# Mutating a minibinder against a Mucoromycota cold-shock domain protein

The target is a cold-shock domain (CSD) protein from Mucoromycota, possibly one domain of a longer chain. The site is a face of β-strands with exposed aromatic side chains, bordered by loops carrying charged residues.

Target sequence: MTTSTSTTGPIRKLGHVKFFNSTKGYGFIIPTEPLVETIIGQPSIEVFVHHSAILGGGFKSLAEGEMVEYDLIQGPKGMQAANVSGPEGKPVRGDPNAHRPYHHYRYQRYI

Starting binder, a helical chain of 63 residues: PFTEADLRAYGLNDFDVGIGTDMIDFMKAGDDSRFFSIANALYRQYPDFVRDALAEWRRRVNQ

Here is the predicted structure of the unmutated complex.
């Protein structure tokens, strides 16, 4: 059986990091192509991202302005970025000066 | 009106209280894009909080 090759796999979105708070573990991505779907209120051009959605190990952070790929999903709490990577599946750059973990907030599974 | 205690009364856990506080601060600063981004991220878990935050945003816009 010949498999179709025109479209395969998940549709990844591309954007750049507008803001990331490494202490609180969340930030926002500006999509390269504006989203037309919102559930609530006015159009939003920034997509919420939690650090737990960042692919890879170790300390997870994003650098302001870095380019990322991600999936936009409807999670249990609402819309969010998932499976966040650098372009073409590369690791995110991250912020080499991100705040060191302290006793502030411990990690918590984002559901 | 949207203090940390108020957010906990809506049921926000310790992690989400920090995010919810920032959502309110973005509304007060006029950063509608971030306000709505967080609202869309939290509405399924905290519908009453998001509804009331949206009502307050609407009051501010209509002044």
């Amino acid at each position: 059986m010949t498999t179709s090759t025109s479209t395969t796999g998940p549709i990844r979105k591309l954007g750049h990091v507008k803001f990331f708070n490494s202490t609180k573990g969340y930030g926002f991505i500006i999509p390269t192509e504006p989203l037309v779907e919102t559930i609530i209120g006015q159009p939003s051009i920034e997509v919420f991202v939690h650090h737990s959605a960042i692919l890879g190990g170790g300390f997870k952070s994003l650098a302001e302005g870095e380019m990322v790929e991600y999936d936009l999903i409807q999670g249990p709490k609402g819309m969010q970025a998932a499976n966040v990577s650098g372009p073409e599946g590369k690791p995110v750059r991250g912020d080499p000066n991100a705040h060191r973990p302290y006793h502030h907030y411990r990690y918590q599974r984002y559901i | 009106p949207f203090t940390e205690a108020d957010l906990r009364a809506y049921g926000l856990n310790d992690f989400d209280v920090g995010i919810g506080t920032d959502m309110i601060d973005f509304m007060k600063a006029g950063d509608d894009s971030r306000f709505f981004s967080i609202a869309n991220a939290l509405y399924r878990q905290y519908p009453d909080f998001v509804r009331d935050a949206l009502a307050e945003w609407r009051r501010r816009v209509n002044q």

All structures and binding effects here are computed, not measured. Each round mutates the reference, meaning the best design so far.

## Round 1: threonine in place of Phe15, valine in place of Asp22

Predicted affinity decreases relative to the reference, which stands. Both positions are in binder helix 2. Phe15 packs against target His50, which threonine hardly reaches. Asp22 forms a salt bridge with target Lys24 and a hydrogen bond with Tyr26, whereas valine only rests against Tyr26. Either loss could be responsible.

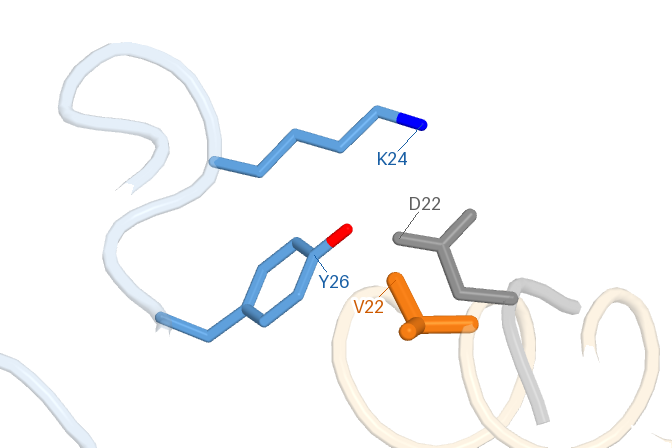
Valine in place of Asp22 beside target Lys24 and Tyr26, with the old side chain gray, the new one orange and target residues blue. These views use one predicted model apiece and draw its polar contacts as dashes; the text counts only contacts that most of the models share.

## Round 2: isoleucine in place of Leu42

Predicted affinity stays about the same, and the reference keeps leucine. At this helix 3 position, both isomers merely graze target Lys77. Binder Ile38 and Ala41 pick up contacts without evident benefit.

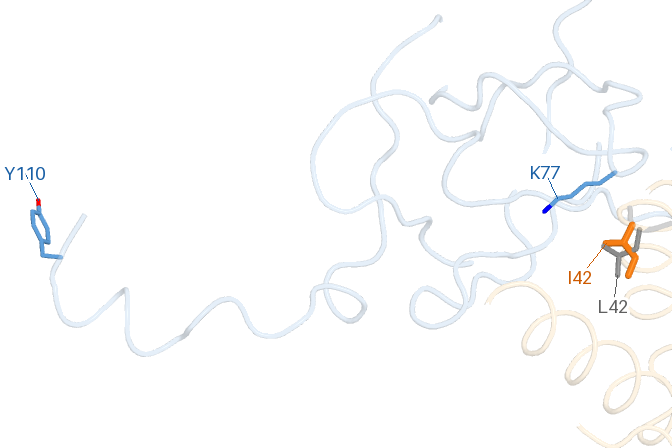
Isoleucine in place of Leu42, with target Lys77 and Tyr110.

## Round 3: arginine in place of Ser33, methionine in place of Ile38

This variant is predicted to bind far worse than the reference and is dropped. In helix 3, Ser33 lies against target Glu46 and makes a backbone hydrogen bond to Ser44, while Ile38 packs on target Phe28. The longer replacements may crowd the interface, but no reliable complex emerges to show how.

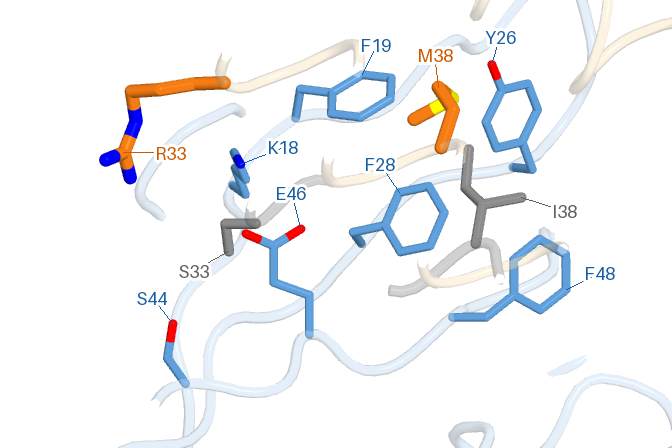
Arginine in place of Ser33 and methionine in place of Ile38, with target residues including Phe28, Ser44 and Glu46.

## Round 4: tyrosine in place of Leu42

Modelled affinity roughly matches the reference, so leucine stays. The ring packs against target Phe48 and Lys77, going beyond leucine's glancing contact, while binder Asn40 loses target Met79. Position 42 appears tolerant, with little to gain from extra bulk.

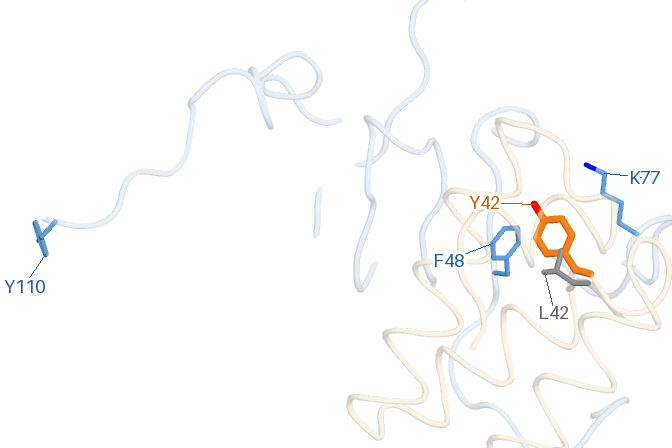
Tyrosine in place of Leu42, with target Phe48, Lys77 and Tyr110.

## Round 5: alanine in place of Gly20, threonine in place of Ser37

Predicted affinity goes up, and this variant becomes the reference. In helix 3, Ser37 packs on target Phe28 and Glu46 and hydrogen-bonds to the backbone of Glu46 and Phe48. Threonine, with its added methyl, packs on Phe28, Val47 and Phe48 and bonds to Ser44. Binder Arg34 also escapes the like charge of target Lys18.

Position 20 has no lasting target contact either way, though alanine may stabilize helix 2. The two contributions cannot be separated.

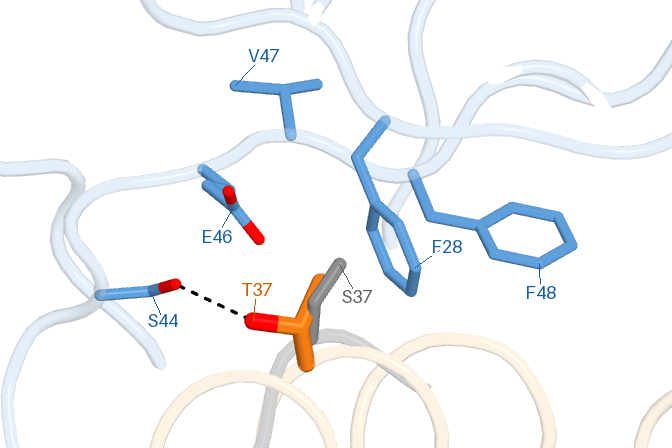
Threonine in place of Ser37, with target Phe28, Ser44, Glu46, Val47 and Phe48.

## Round 6: aspartate in place of Gly18

The variant is predicted to bind about as well as the reference and is not kept. In helix 2, Gly18 makes a backbone hydrogen bond to target Lys24. Aspartate trades this for packing against the lysine, with no salt bridge despite their opposite charges.

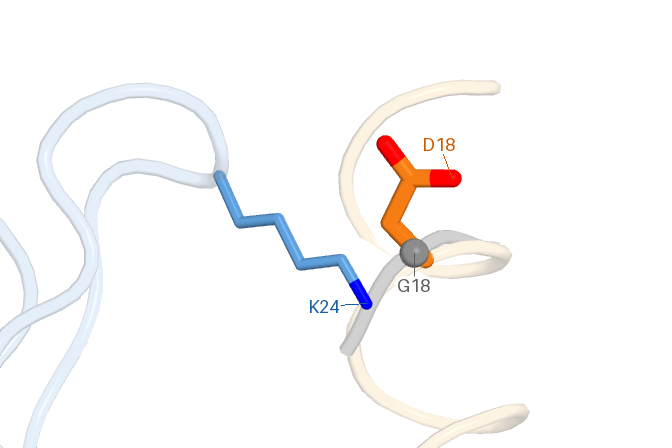
Aspartate in place of Gly18, beside target Lys24.

## Round 7: glycine in place of Ala39, alanine in place of Arg44

Computed affinity falls below that of the reference, which remains. In helix 3, Arg44 packs on target Lys77 and Gly78 and hydrogen-bonds to that loop's backbone, while Ala39 brushes target Ile40. Neither replacement holds a contact. The lost loop contacts may explain the decline, as may glycine's tendency to loosen a helix.

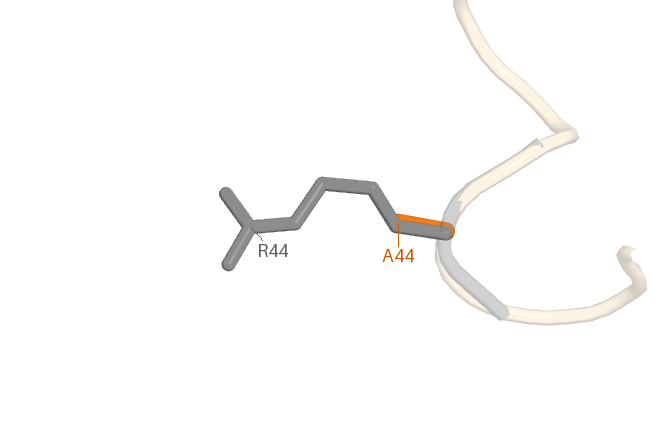
Alanine in place of Arg44, with the old binder laid onto the new pose and no target residue close enough to draw.

## Round 8: glutamine in place of Ile19, methionine in place of Arg34

Predicted affinity drops sharply, and both mutations are discarded. Ile19, in helix 2, packs on target Tyr26 and Phe48, a surface probably less suited to a polar amide. Arg34, in helix 3, packs on target Phe28 and forms a salt bridge with Glu46 that methionine cannot make. The variant's placement is too uncertain to say which matters more.

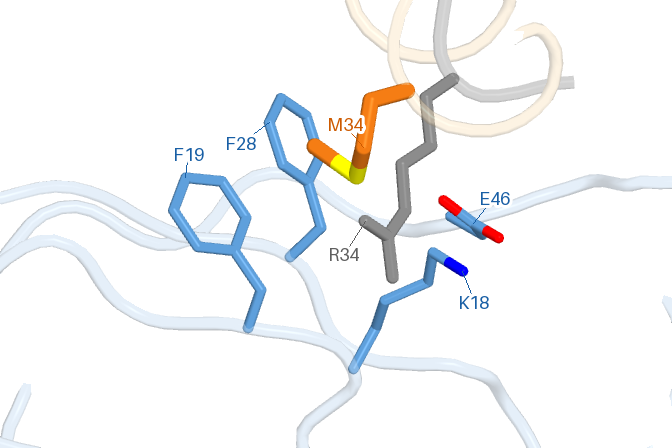
Methionine in place of Arg34, with target Lys18, Phe19, Phe28 and Glu46.

## Round 9: phenylalanine in place of both Asp22 and Tyr43

The modelled variant is a much worse binder than the reference and is set aside, with no dependable pose. Phenylalanine cannot reproduce the polar bonds from Asp22 to target Lys24 and Tyr26. Tyr43, in helix 3, packs on target Ile39, Ile40 and Gly78 and hydrogen-bonds to Gln74, and the swap removes its hydroxyl. This round alone implicates neither mutation over the other.

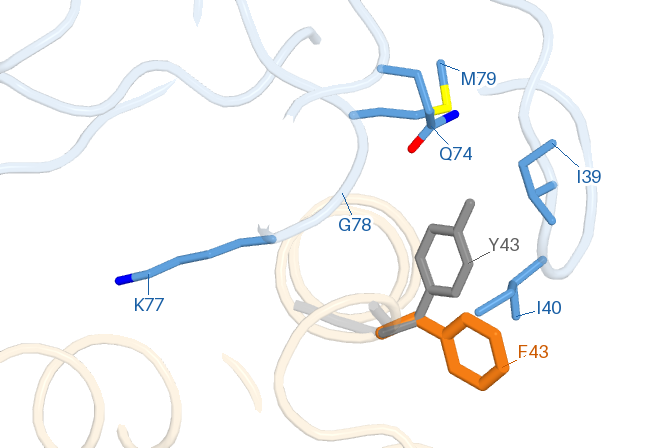
Phenylalanine in place of Tyr43, laid onto the earlier pose, with target residues including Ile39, Ile40 and Gln74.

## Round 10: histidine in place of Thr37

Predicted affinity increases, making this the new reference. Histidine keeps threonine's contacts with target Phe28 and Ser44, leaves Val47 and Phe48, and now packs on Lys18 and hydrogen-bonds to Glu46. A polar ring plausibly suits this meeting of aromatic and charged residues.

Other contacts shift too: binder Phe26 moves from target Phe28 to Phe19, Phe15 gains target Phe48, and Asp22 bonds to target Asn21.

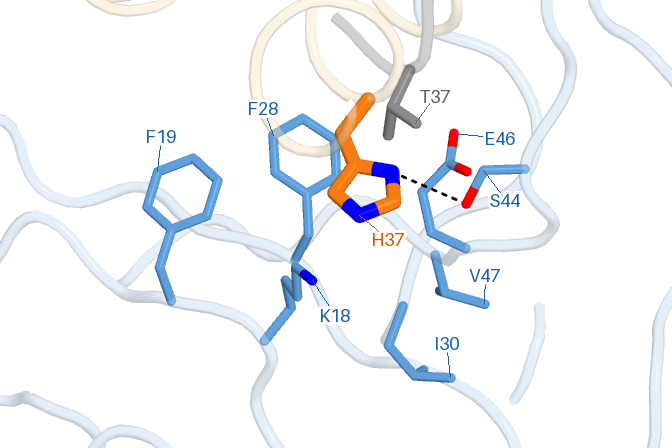
Histidine in place of Thr37, with target residues including Lys18, Phe28, Ser44 and Glu46.

## Round 11: histidine in place of Phe26, alanine in place of Ile38

Predicted affinity goes down steeply, so the reference is unchanged. Binder Phe26 packs on target Phe19, and Ile38 on target Phe19 and Phe28. A more polar ring and a shorter side chain probably cover these aromatics poorly, although the model cannot place the variant with confidence.

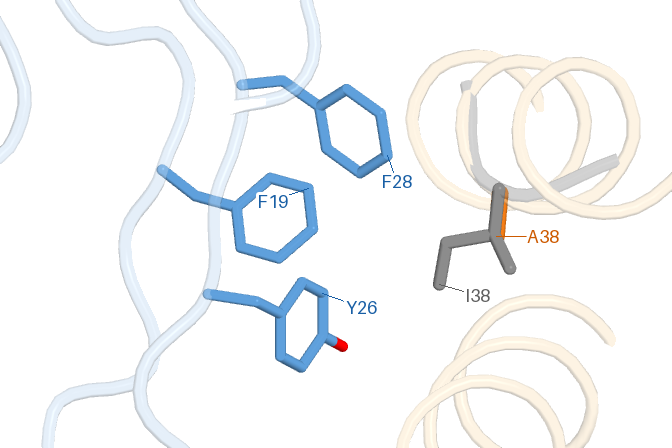
Alanine in place of Ile38, laid onto the earlier pose, with target Phe19, Tyr26 and Phe28.

## Round 12: serine in place of His37, phenylalanine in place of Tyr43

This variant is predicted to bind better than the reference and replaces it. Serine gives up histidine's bond to target Ser44 but stays on Phe28 and hydrogen-bonds to both Lys18 and Glu46, unlike the starting serine. Binder Ser33 gains a backbone bond to target Lys18, and Ile38 reaches target Tyr26.

Tyr43 packs on target Ile39 and Ile40, whereas phenylalanine has no persistent contact, so its contacts explain no gain. Neither mutation can be credited alone, but Phe43 is evidently acceptable here, which casts suspicion on Phe22 in round 9.

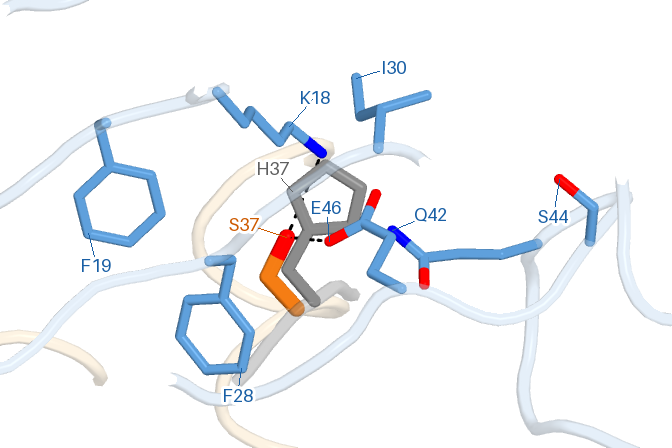
Serine in place of His37, with target residues including Lys18, Phe28 and Glu46.

## Round 13: aspartate in place of Gln45

Modelled affinity is greatly decreased, and the reference keeps glutamine. Gln45, in helix 3, packs on target Pro76 and hydrogen-bonds to Lys77. Aspartate only skims Pro76 and loses the bond. It seems too short, even though its charge complements the lysine.

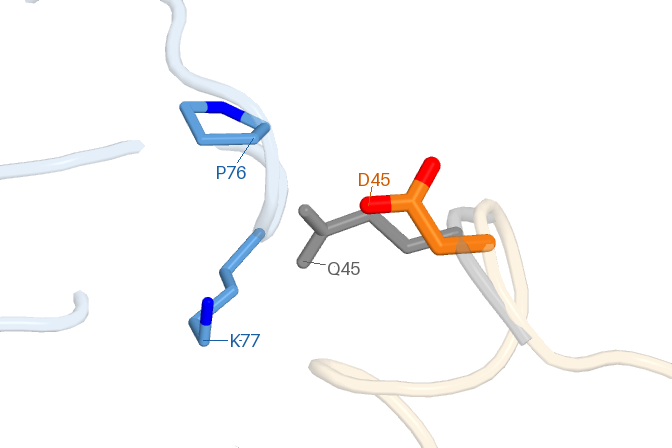
Aspartate in place of Gln45, with target Pro76 and Lys77.

## Round 14: tryptophan in place of Ser33

Predicted affinity goes far down, and serine is retained. Ser33 hydrogen-bonds to target Lys18 through its side chain and backbone. With tryptophan the binder adopts a different pose, the ring packing on target Ile45 and Met79 and bonding to the Glu46 backbone. The position may lack room for bulk, consistent with arginine in round 3.

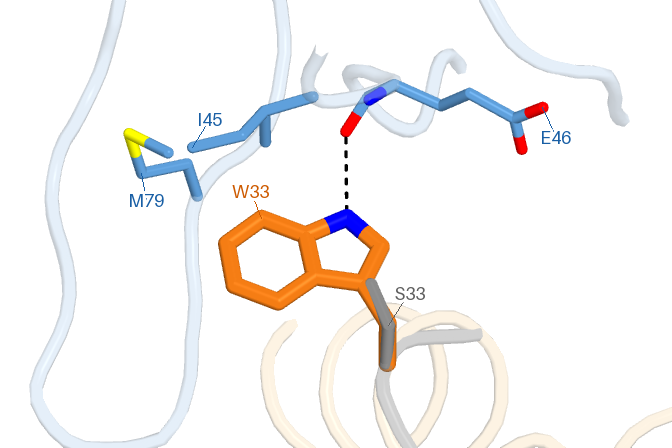
Tryptophan in place of Ser33, with the old binder laid onto the new pose and target Ile45, Glu46 and Met79.

## Round 15: tryptophan in place of Asp16, glutamate in place of Ser37

The prediction is for much weaker binding than the reference, and neither mutation is kept. Tryptophan cannot form the salt bridge that Asp16, in helix 2, makes with target Lys77. Glutamate would put a negative charge beside target Glu46, where Ser37 hydrogen-bonds. Both explanations are tentative, since no trustworthy pose results.

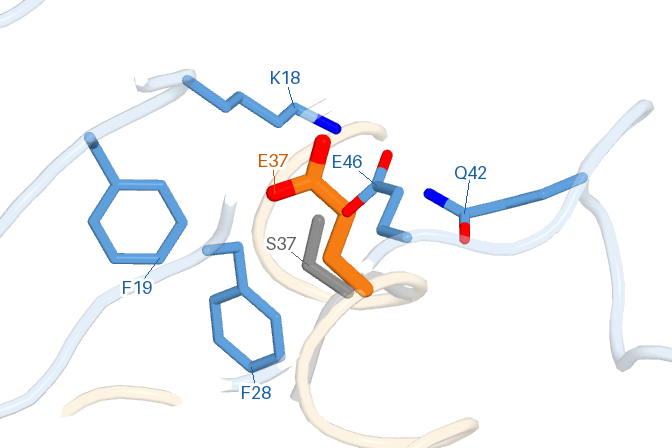
Glutamate in place of Ser37, laid onto the earlier pose, with target residues including Lys18, Phe28 and Glu46.

## Round 16: tyrosine in place of Asp22

Predicted affinity decreases greatly, the pose becomes uncertain, and the reference stands. Asp22 hydrogen-bonds to target Asn21 and Tyr26 and pairs with Lys24. This single mutation suggests that a compact carboxylate matters here, in line with the valine and phenylalanine variants.

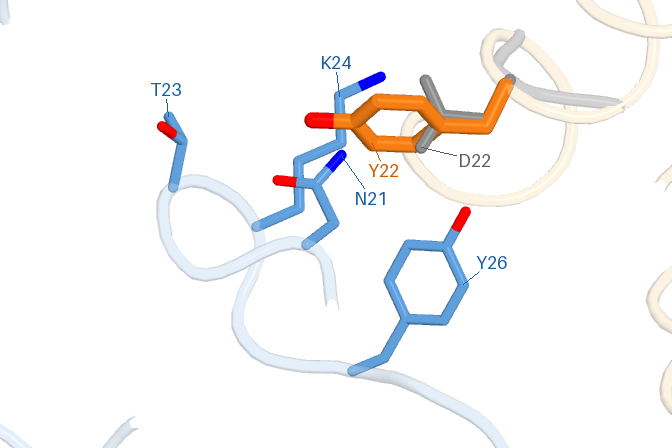
Tyrosine in place of Asp22, laid onto the earlier pose, with target Asn21, Thr23, Lys24 and Tyr26.

## The resulting design

The best design comes from round 12: PFTEADLRAYGLNDFDVGIATDMIDFMKAGDDSRFFSIANALFRQYPDFVRDALAEWRRRVNQ

It is predicted to bind far better than the start, with a confidently modelled interface. Position 37 has returned to serine, leaving only alanine in place of Gly20 and phenylalanine in place of Tyr43. Neither shows a steady target contact, so they may act indirectly, through the binder's shape or seating.

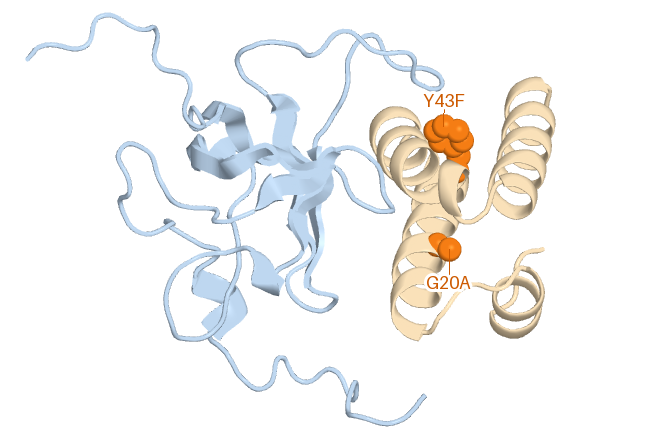
The whole final complex, with the target pale blue, the binder pale orange and side chains that differ from the start as orange spheres.

## What this target wants from a binder

The predictions favor hydrophobic side chains from helices 2 and 3 over the target's aromatic strands. Binder Phe15 covers Phe48 and His50, Ile19 covers Tyr26 and Phe48, Phe26 covers Phe19, Ile38 covers Tyr26 and Phe28, and Ala41 sits on Phe28. The evidence for keeping the first four comes only from paired mutations.

Around this patch, they favor well-placed polar groups. The clearest cases are binder Asp22 at target Lys24, Gln45 at target Lys77, and a small Ser33 at target Lys18. Binder Asp16 and Arg34 add salt bridges to target Lys77 and Glu64. Position 37 does well with serine or histidine, each able to hydrogen-bond to target Glu46, while binder positions 18 and 42 tolerate the substitutions tried.

The predictions argue against bulk at binder positions 22 and 33 and a shorter, acidic side chain at 45. Less directly, they discourage removing the salt bridges or making the hydrophobic positions smaller or more polar.